A helical minibinder against a Nudix hydrolase domain

Let's begin with a tyrosine. It sits in a loop of our target, a Nudix hydrolase domain-containing protein from the Terrabacteria group, and side chains from two helices of our 63-residue starting binder gather around it. Nothing here has been tested in the laboratory; the structures and outcomes are all computed predictions.

Here is the target: MTANEMPPMATPRVAAGALFFDDEGRVLLVRPSYKKHWDIPGGYVEPGESPRAACVREVQEELGLTPALGPMLVVDWAPAEHEGDKLLFIFDGGSLGAEQERDIRFTDGELTEWRYVSAESLEQHGPPRLARRIRTAIAARSTGVSAYAEHGTAI

And here is the starting binder: GPAELAAKIDRELASAARHGINLVTMLVKRYRRFSKSLKVSPENREVYRRGLERALAVRKPMQ

Folding the sequences together gives this model.
Amino acid sequence: MTANEMPPMATPRVAAGALFFDDEGRVLLVRPSYKKHWDIPGGYVEPGESPRAACVREVQEELGLTPALGPMLVVDWAPAEHEGDKLLFIFDGGSLGAEQERDIRFTDGELTEWRYVSAESLEQHGPPRLARRIRTAIAARSTGVSAYAEHGTAI
Amino acid sequence: GPAELAAKIDRELASAARHGINLVTMLVKRYRRFSKSLKVSPENREVYRRGLERALAVRKPMQ
Repeated sequence: MTANEMPPMATPRVAAGALFFDDEGRVLLVRPSYKKHWDIPGGYVEPGESPRAACVREVQEELGLTPALGPMLVVDWAPAEHEGDKLLFIFDGGSLGAEQERDIRFTDGELTEWRYVSAESLEQHGPPRLARRIRTAIAARSTGVSAYAEHGTAI
Repeated sequence: GPAELAAKIDRELASAARHGINLVTMLVKRYRRFSKSLKVSPENREVYRRGLERALAVRKPMQ
């Protein structure tokens, strides 16, 4: 069978990440070595992998932690000019204990720093769309109802 | 084989570079993982290690 014989299908890229909270409700951000903007822990879903499994794998790879993931907070339709169509899943990562925070490990030079950031300060660390997405996830967590978002705004 | 894998990696990197840093980073993570995997032959692990070096060169650190 050749590619010309298949009907076109939507094939968005899929990413998954986790929000971790401290006891003041601030969220954990990480800073990649290769760009200035901070992000939540996470990355792309691999073929044959669920978004939840990808989230666990990415947190393990990036922070050296095995998360106890809670429910999905947001699914966000968030295409980008050079990246194309994209769906992002955000899961509730809950709170890390002090021992887990001490055990955070950055390997292979991918991340340089982590920090808890208040919801009010998010734009100081990343682009507006990330800030909206995180705030939408925080709101979903408080209500217990997952949100569908586009470009970080719940619809 | 190793030659076929190297050609596949060439195509993947060329494509990812046109689509931005996030896709290059996905390849960095994938090639690093496979270069260390005992499920991958030693010859293919070396091809992935070289691919990782090339992917990192494409993804230059921000100053």

That tyrosine is the target's Y34, and the binder meets it with I21 and T25 from helix 2 and with R59 and M62 from helix 3. A second target tyrosine, Y44, lies against the binder's L23 and M26. Farther along helix 2, the chemistry turns to charge: the binder's K29, R30, R32, R33 and K36 form salt bridges across the target's E46, E58, E61, E62, D108 and E110. At each step, we make a substitution in the running best and compare the two designs.

Our first step, K36R, is predicted to improve binding to the target. The binder's lysine, on helix 2, forms a salt bridge with the target's D108, and the arginine keeps that partner. Its longer reach and broad guanidinium group may simply suit the carboxylate better. We carry R36 forward.

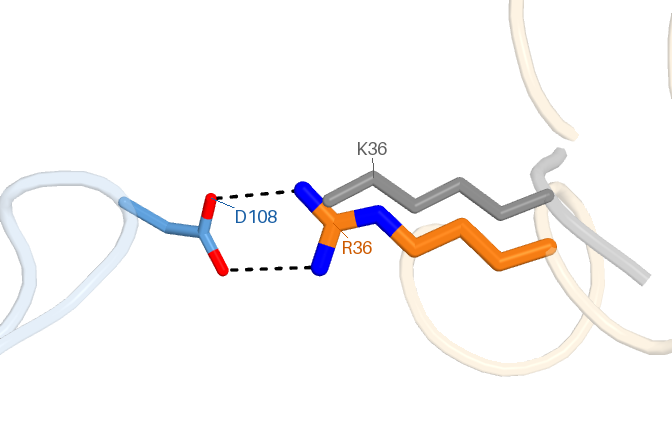
K36R beside the target's D108, with the old side chain in gray, the new one in orange and the target residue in blue. Dashes in these pictures mark polar contacts in a single prediction; some don't hold up in repeat predictions, and the text doesn't count them.

Next comes H19R, in helix 1, and the computed consequence is greatly weakened binding. The histidine rests against the target's H82. With arginine, the binder can no longer be placed reliably, so we have no new contacts to inspect. Perhaps a long, charged side chain fits poorly where a compact ring sat. We keep H19.

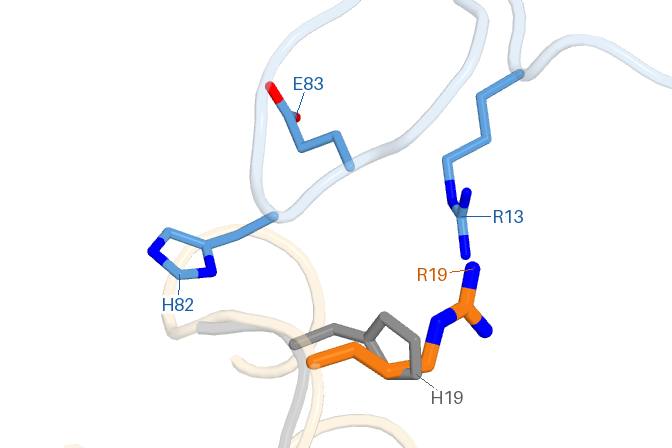
H19R, laid onto the earlier design's pose, with the target's R13, H82 and E83.

Applied to the binder's last residue, Q63M is predicted to be highly detrimental to binding. The glutamine only grazes the target's K36, yet the methionine variant has no dependable position on the target. So faint a contact doesn't explain so large a loss. Q63 stays.

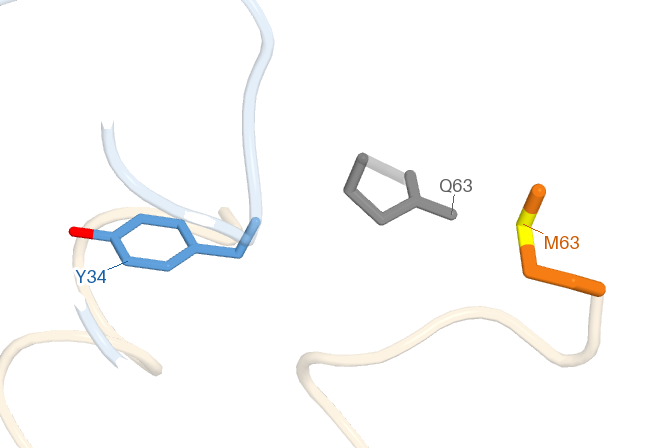
Q63M, superimposed on the earlier pose, with the target's Y34.

With R32K, in helix 2, predicted binding falls below that of the running best. The arginine lies against the target's D108 and E110 and forms salt bridges with both, while the lysine retains only the bridge to E110. The charge is unchanged, so the likely difference is shape: arginine spreads its charge over a group wide enough to serve neighboring acids. We keep R32.

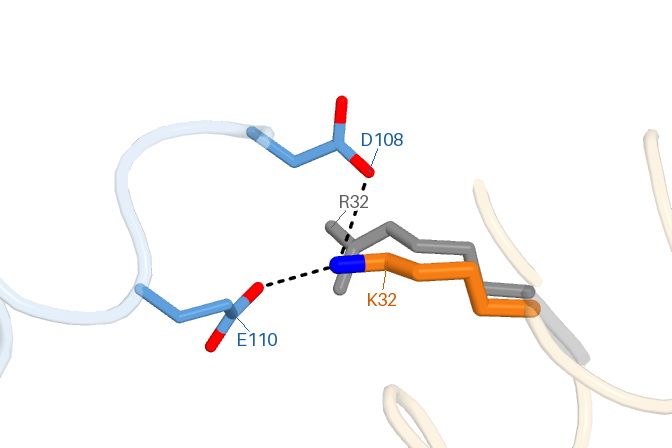
R32K with the target's D108 and E110.

One position along, R33I appears in the model to impair binding severely. The arginine pairs with the target's E46 and E61, although it also lies against the like-charged R57. Isoleucine leaves the binder without a convincing placement. Presumably those salt bridges are worth much more than any relief from repulsion, and R33 remains.

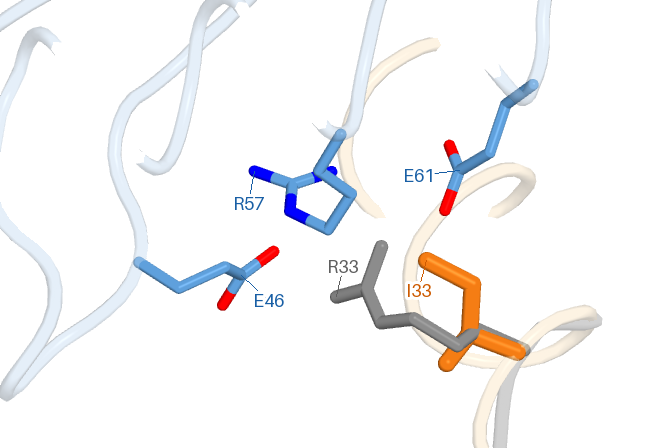
R33I, laid onto the earlier pose, with the target's E46, R57 and E61.

Now take R30M, also in helix 2, where the expected consequence is much weaker binding. The arginine presses against the target's E46 and forms a salt bridge with it; with methionine, the arrangement of the complex becomes uncertain. Methionine is long and flexible but uncharged, which suggests that length alone is not enough beside this glutamate. We stay with R30.

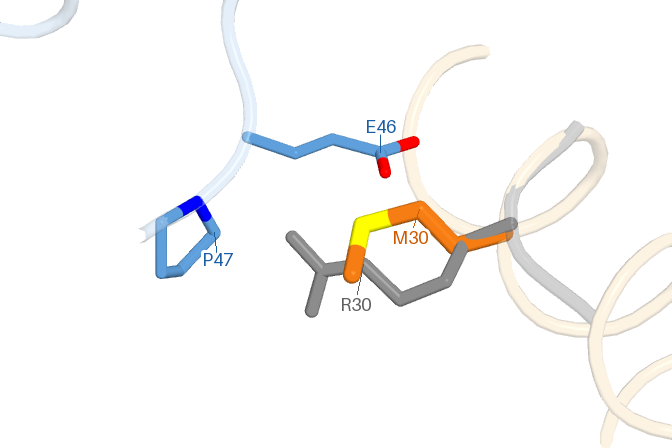
R30M with the target's E46 and P47.

Over on helix 3, K60M is predicted to be very harmful to binding. The lysine merely brushes the target's Y34, and the variant gives no trustworthy bound structure. Losing a positive charge might matter against this acidic site, but the direct contacts offer little explanation. K60 is retained.

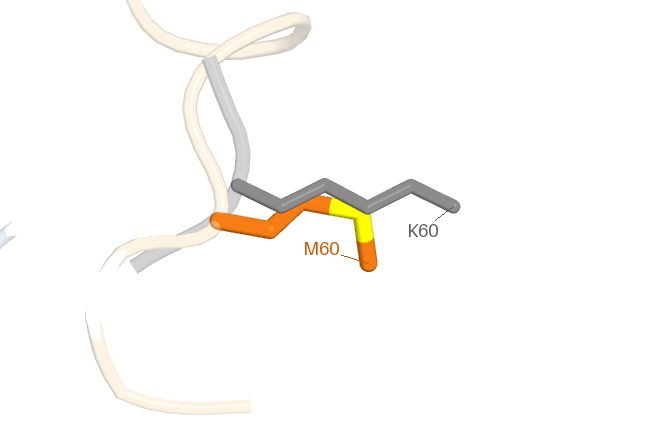
K60M, superimposed on the earlier pose, with no target residue close enough to be drawn.

With V28T, back on helix 2, the design is expected to rank far below the running best as a binder. Valine has only marginal contact with the target's E110. Threonine is nearly the same shape, with a hydroxyl in place of a methyl, yet the binder's placement becomes unreliable. The polar group may disturb the binder's own packing, though that is a guess. We keep V28.

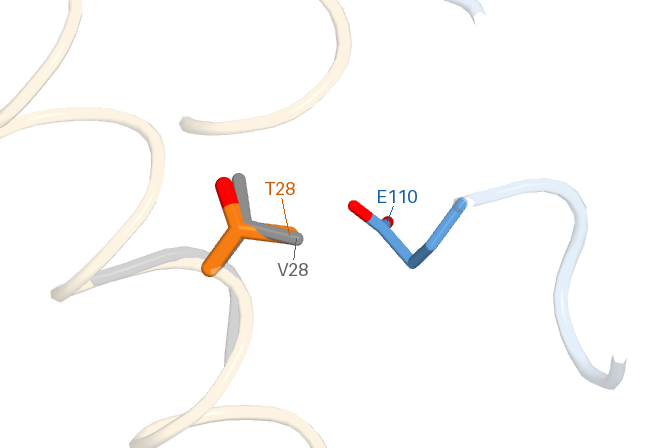
V28T, laid onto the earlier pose, with the target's E110.

The next substitution, M26I, is predicted to impair binding sharply. This helix 2 methionine lies against the target's Y44, and with isoleucine no clear binding arrangement emerges. Both are hydrophobic, so shape is the likely issue: a flexible, unbranched chain can settle against an aromatic ring where a shorter, branched one may not. M26 stays.

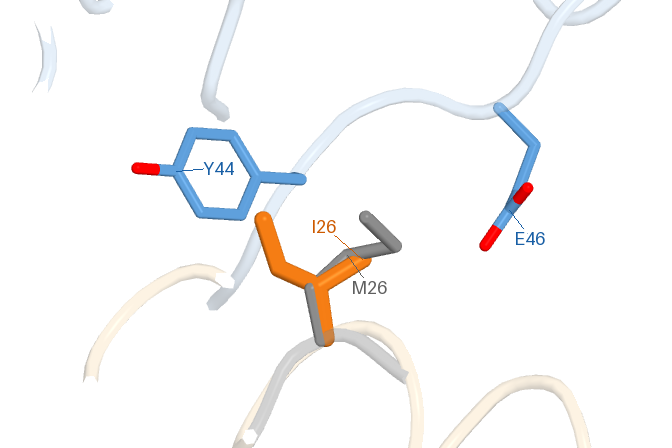
M26I, superimposed on the earlier pose, with the target's Y44 and E46.

For N22I, near the start of helix 2, the modelled consequence is roughly preserved binding. The asparagine touches the target's E83 and makes a hydrogen bond to it, whereas isoleucine keeps the contact without the bond. That bond may add little, or nonpolar contact may make up for it. With no clear gain, we keep N22.

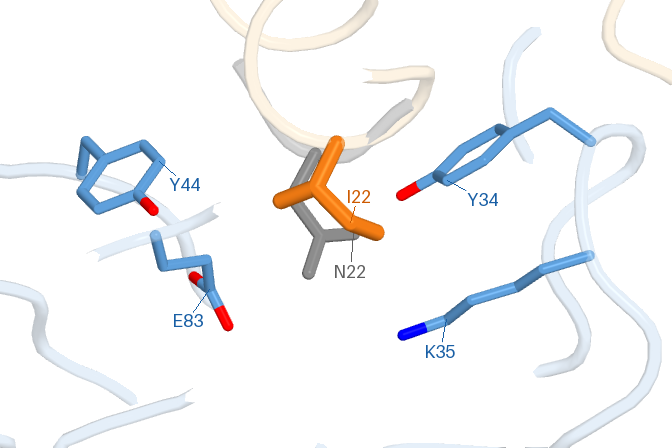
N22I with the target's Y34, K35, Y44 and E83.

Returning to position 28, V28A is predicted to be about neutral for binding. Alanine gives up the faint contact with the target's E110. Elsewhere, the binder's K29 loses a hydrogen bond to the backbone of the target's G42, and its R32 loses the salt bridge to D108, at no evident cost. Since alanine is tolerated and threonine is not, polarity may matter more here than size. The running best keeps its valine.

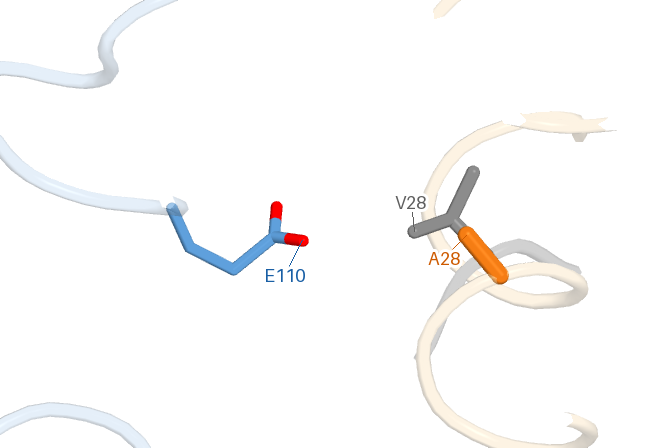
V28A with the target's E110.

With F34K, on the binder's helix 2, predicted binding rises above that of the running best. Neither the phenylalanine nor the lysine makes a lasting contact with the target, so no direct interaction accounts for this. The extra positive charge may complement the acidic site from a distance, or lysine may suit the binder's own surface better. We carry K34 forward alongside R36.

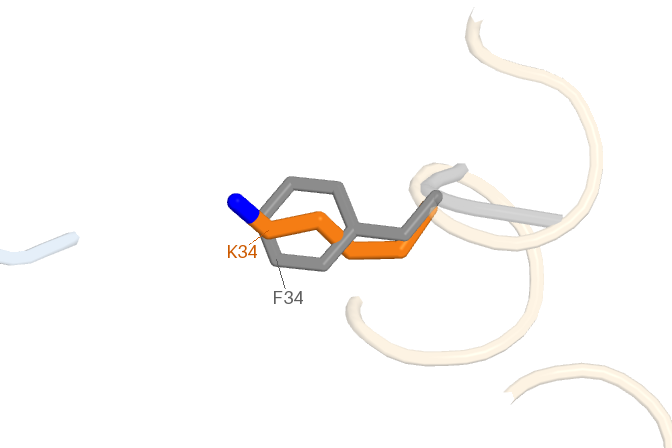
The binder's F34K, with no target residue close enough to be drawn.

On this updated binder we try Q63M again, and it is computed to impair binding severely. The terminal glutamine now rests on the target's Y34, and methionine once more leaves the binder's position unresolved. The result holds in both backgrounds even though the glutamine's contact differs, so its cause remains unclear. We keep Q63.

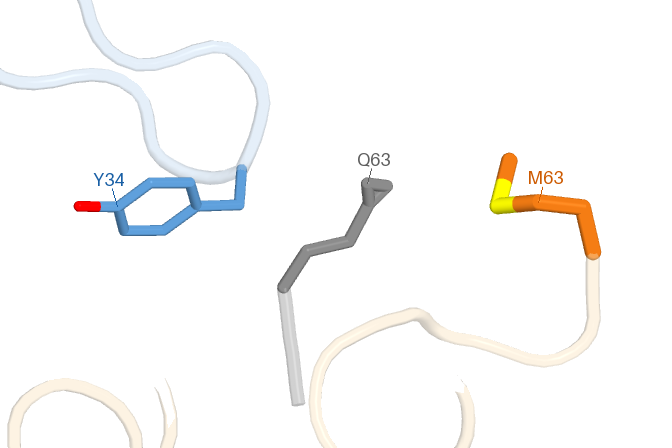
Q63M, laid onto the earlier design's pose, beside the target's Y34.

We also revisit H19R, and the predicted consequence is far weaker binding. Here the histidine only skims the target's R13, H82 and E83, and the arginine variant again cannot be placed with confidence. Repulsion from the target's R13 is one possibility, though E83 is nearby too. Added positive charge evidently doesn't help everywhere, and H19 stays.

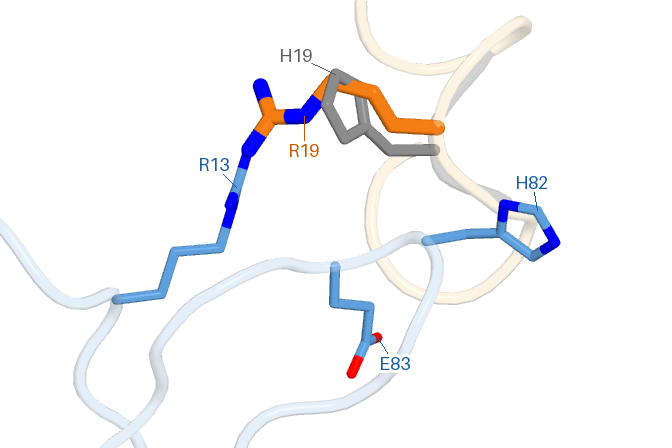
H19R, superimposed on the earlier pose, near the target's R13, H82 and E83.

Applied to helix 2, I21R is predicted to be detrimental to binding. Isoleucine sits against the target's Y34, while arginine touches both Y34 and K35. Other contacts shift as well. The binder's R32 gains a hydrogen bond to the backbone of the target's D108, but its R36 loses the salt bridge to that residue, and its N22 loses a hydrogen bond to the target's K35. Those losses may outweigh the gains, which is a reason to look beyond the substituted residue. We keep I21.

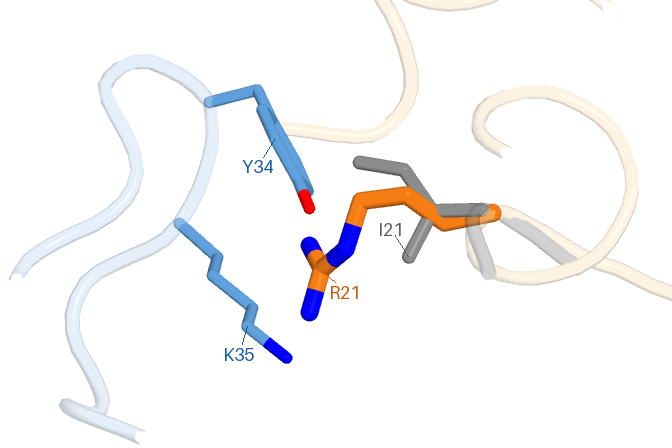
I21R with the target's Y34 and K35.

With R33N, expected binding drops far below that of the running best. The arginine bridges to the target's E46 and E61, and the asparagine variant has no well-defined place on the target. A polar replacement thus fares poorly, just as the hydrophobic isoleucine does, suggesting that this position needs positive charge, reach or both. R33 remains.

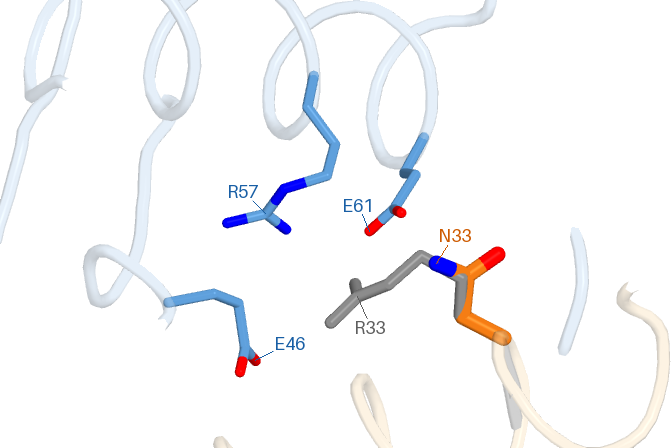
R33N, laid onto the earlier pose, with the target's E46, R57 and E61.

Turning to helix 3, R54A appears in the model to improve binding. Neither side chain is in steady contact with the target, so the interface doesn't explain the gain. Alanine favors helices, and removing an arginine might ease repulsion within a very positively charged binder. We carry A54 forward.

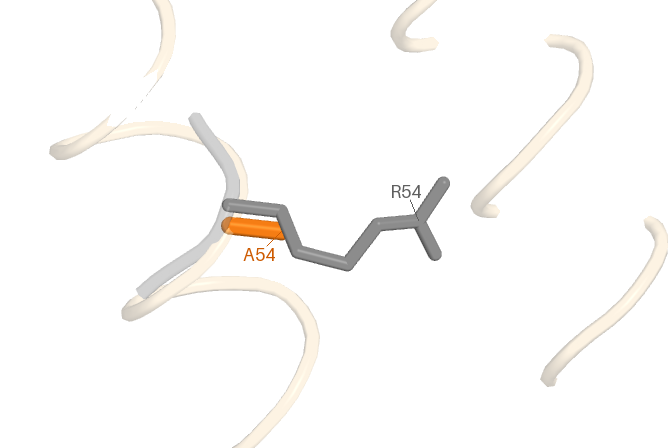
R54A, with no target residue close enough to be drawn.

That brings us to the best design overall, F34K+K36R+R54A. It is predicted to bind far better than the starting design, and its interface is modelled with confidence.

Here is its sequence: GPAELAAKIDRELASAARHGINLVTMLVKRYRRKSRSLKVSPENREVYRRGLEAALAVRKPMQ

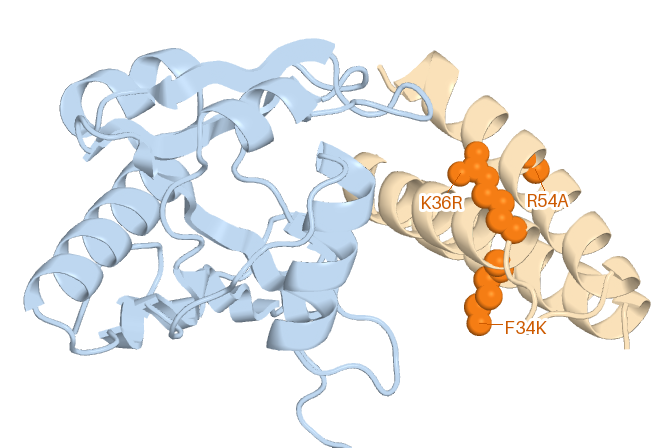
The whole final complex, with the target in pale blue, the binder in pale orange and the side chains that differ from the start as orange spheres.

So what does this target want from a binder? The predictions favor long, positively charged side chains along helix 2, facing the target's acids. The binder's R30 pairs with E46, R33 with E46 and E61, and R36 with D108, while R32 bridges to E110 and lies against D108. Arginine is preferred to lysine at both 32 and 36. The binder's K29 and R59 also form salt bridges, the first with E58 and E62 and the second with E110, though neither is varied here.

Around the tyrosines, the predictions favor closely fitting, uncharged side chains: the binder's I21 on the target's Y34 and its flexible M26 on Y44, accompanied by the untested T25 and L23. They also favor keeping the binder's H19, K60 and Q63, for less obvious reasons. Position 22 accepts asparagine or isoleucine, and position 28 valine or alanine. Away from direct contact, lysine at 34 and alanine at 54 each improve predicted binding.

What the predictions tell us to avoid is an uncharged residue at binder position 30 or 33, isoleucine at 26, threonine at 28, arginine at 19 or 21, and methionine at 60 or 63. Above all, they favor arginines placed where they can reach a carboxylate, with the packing around both tyrosines left intact.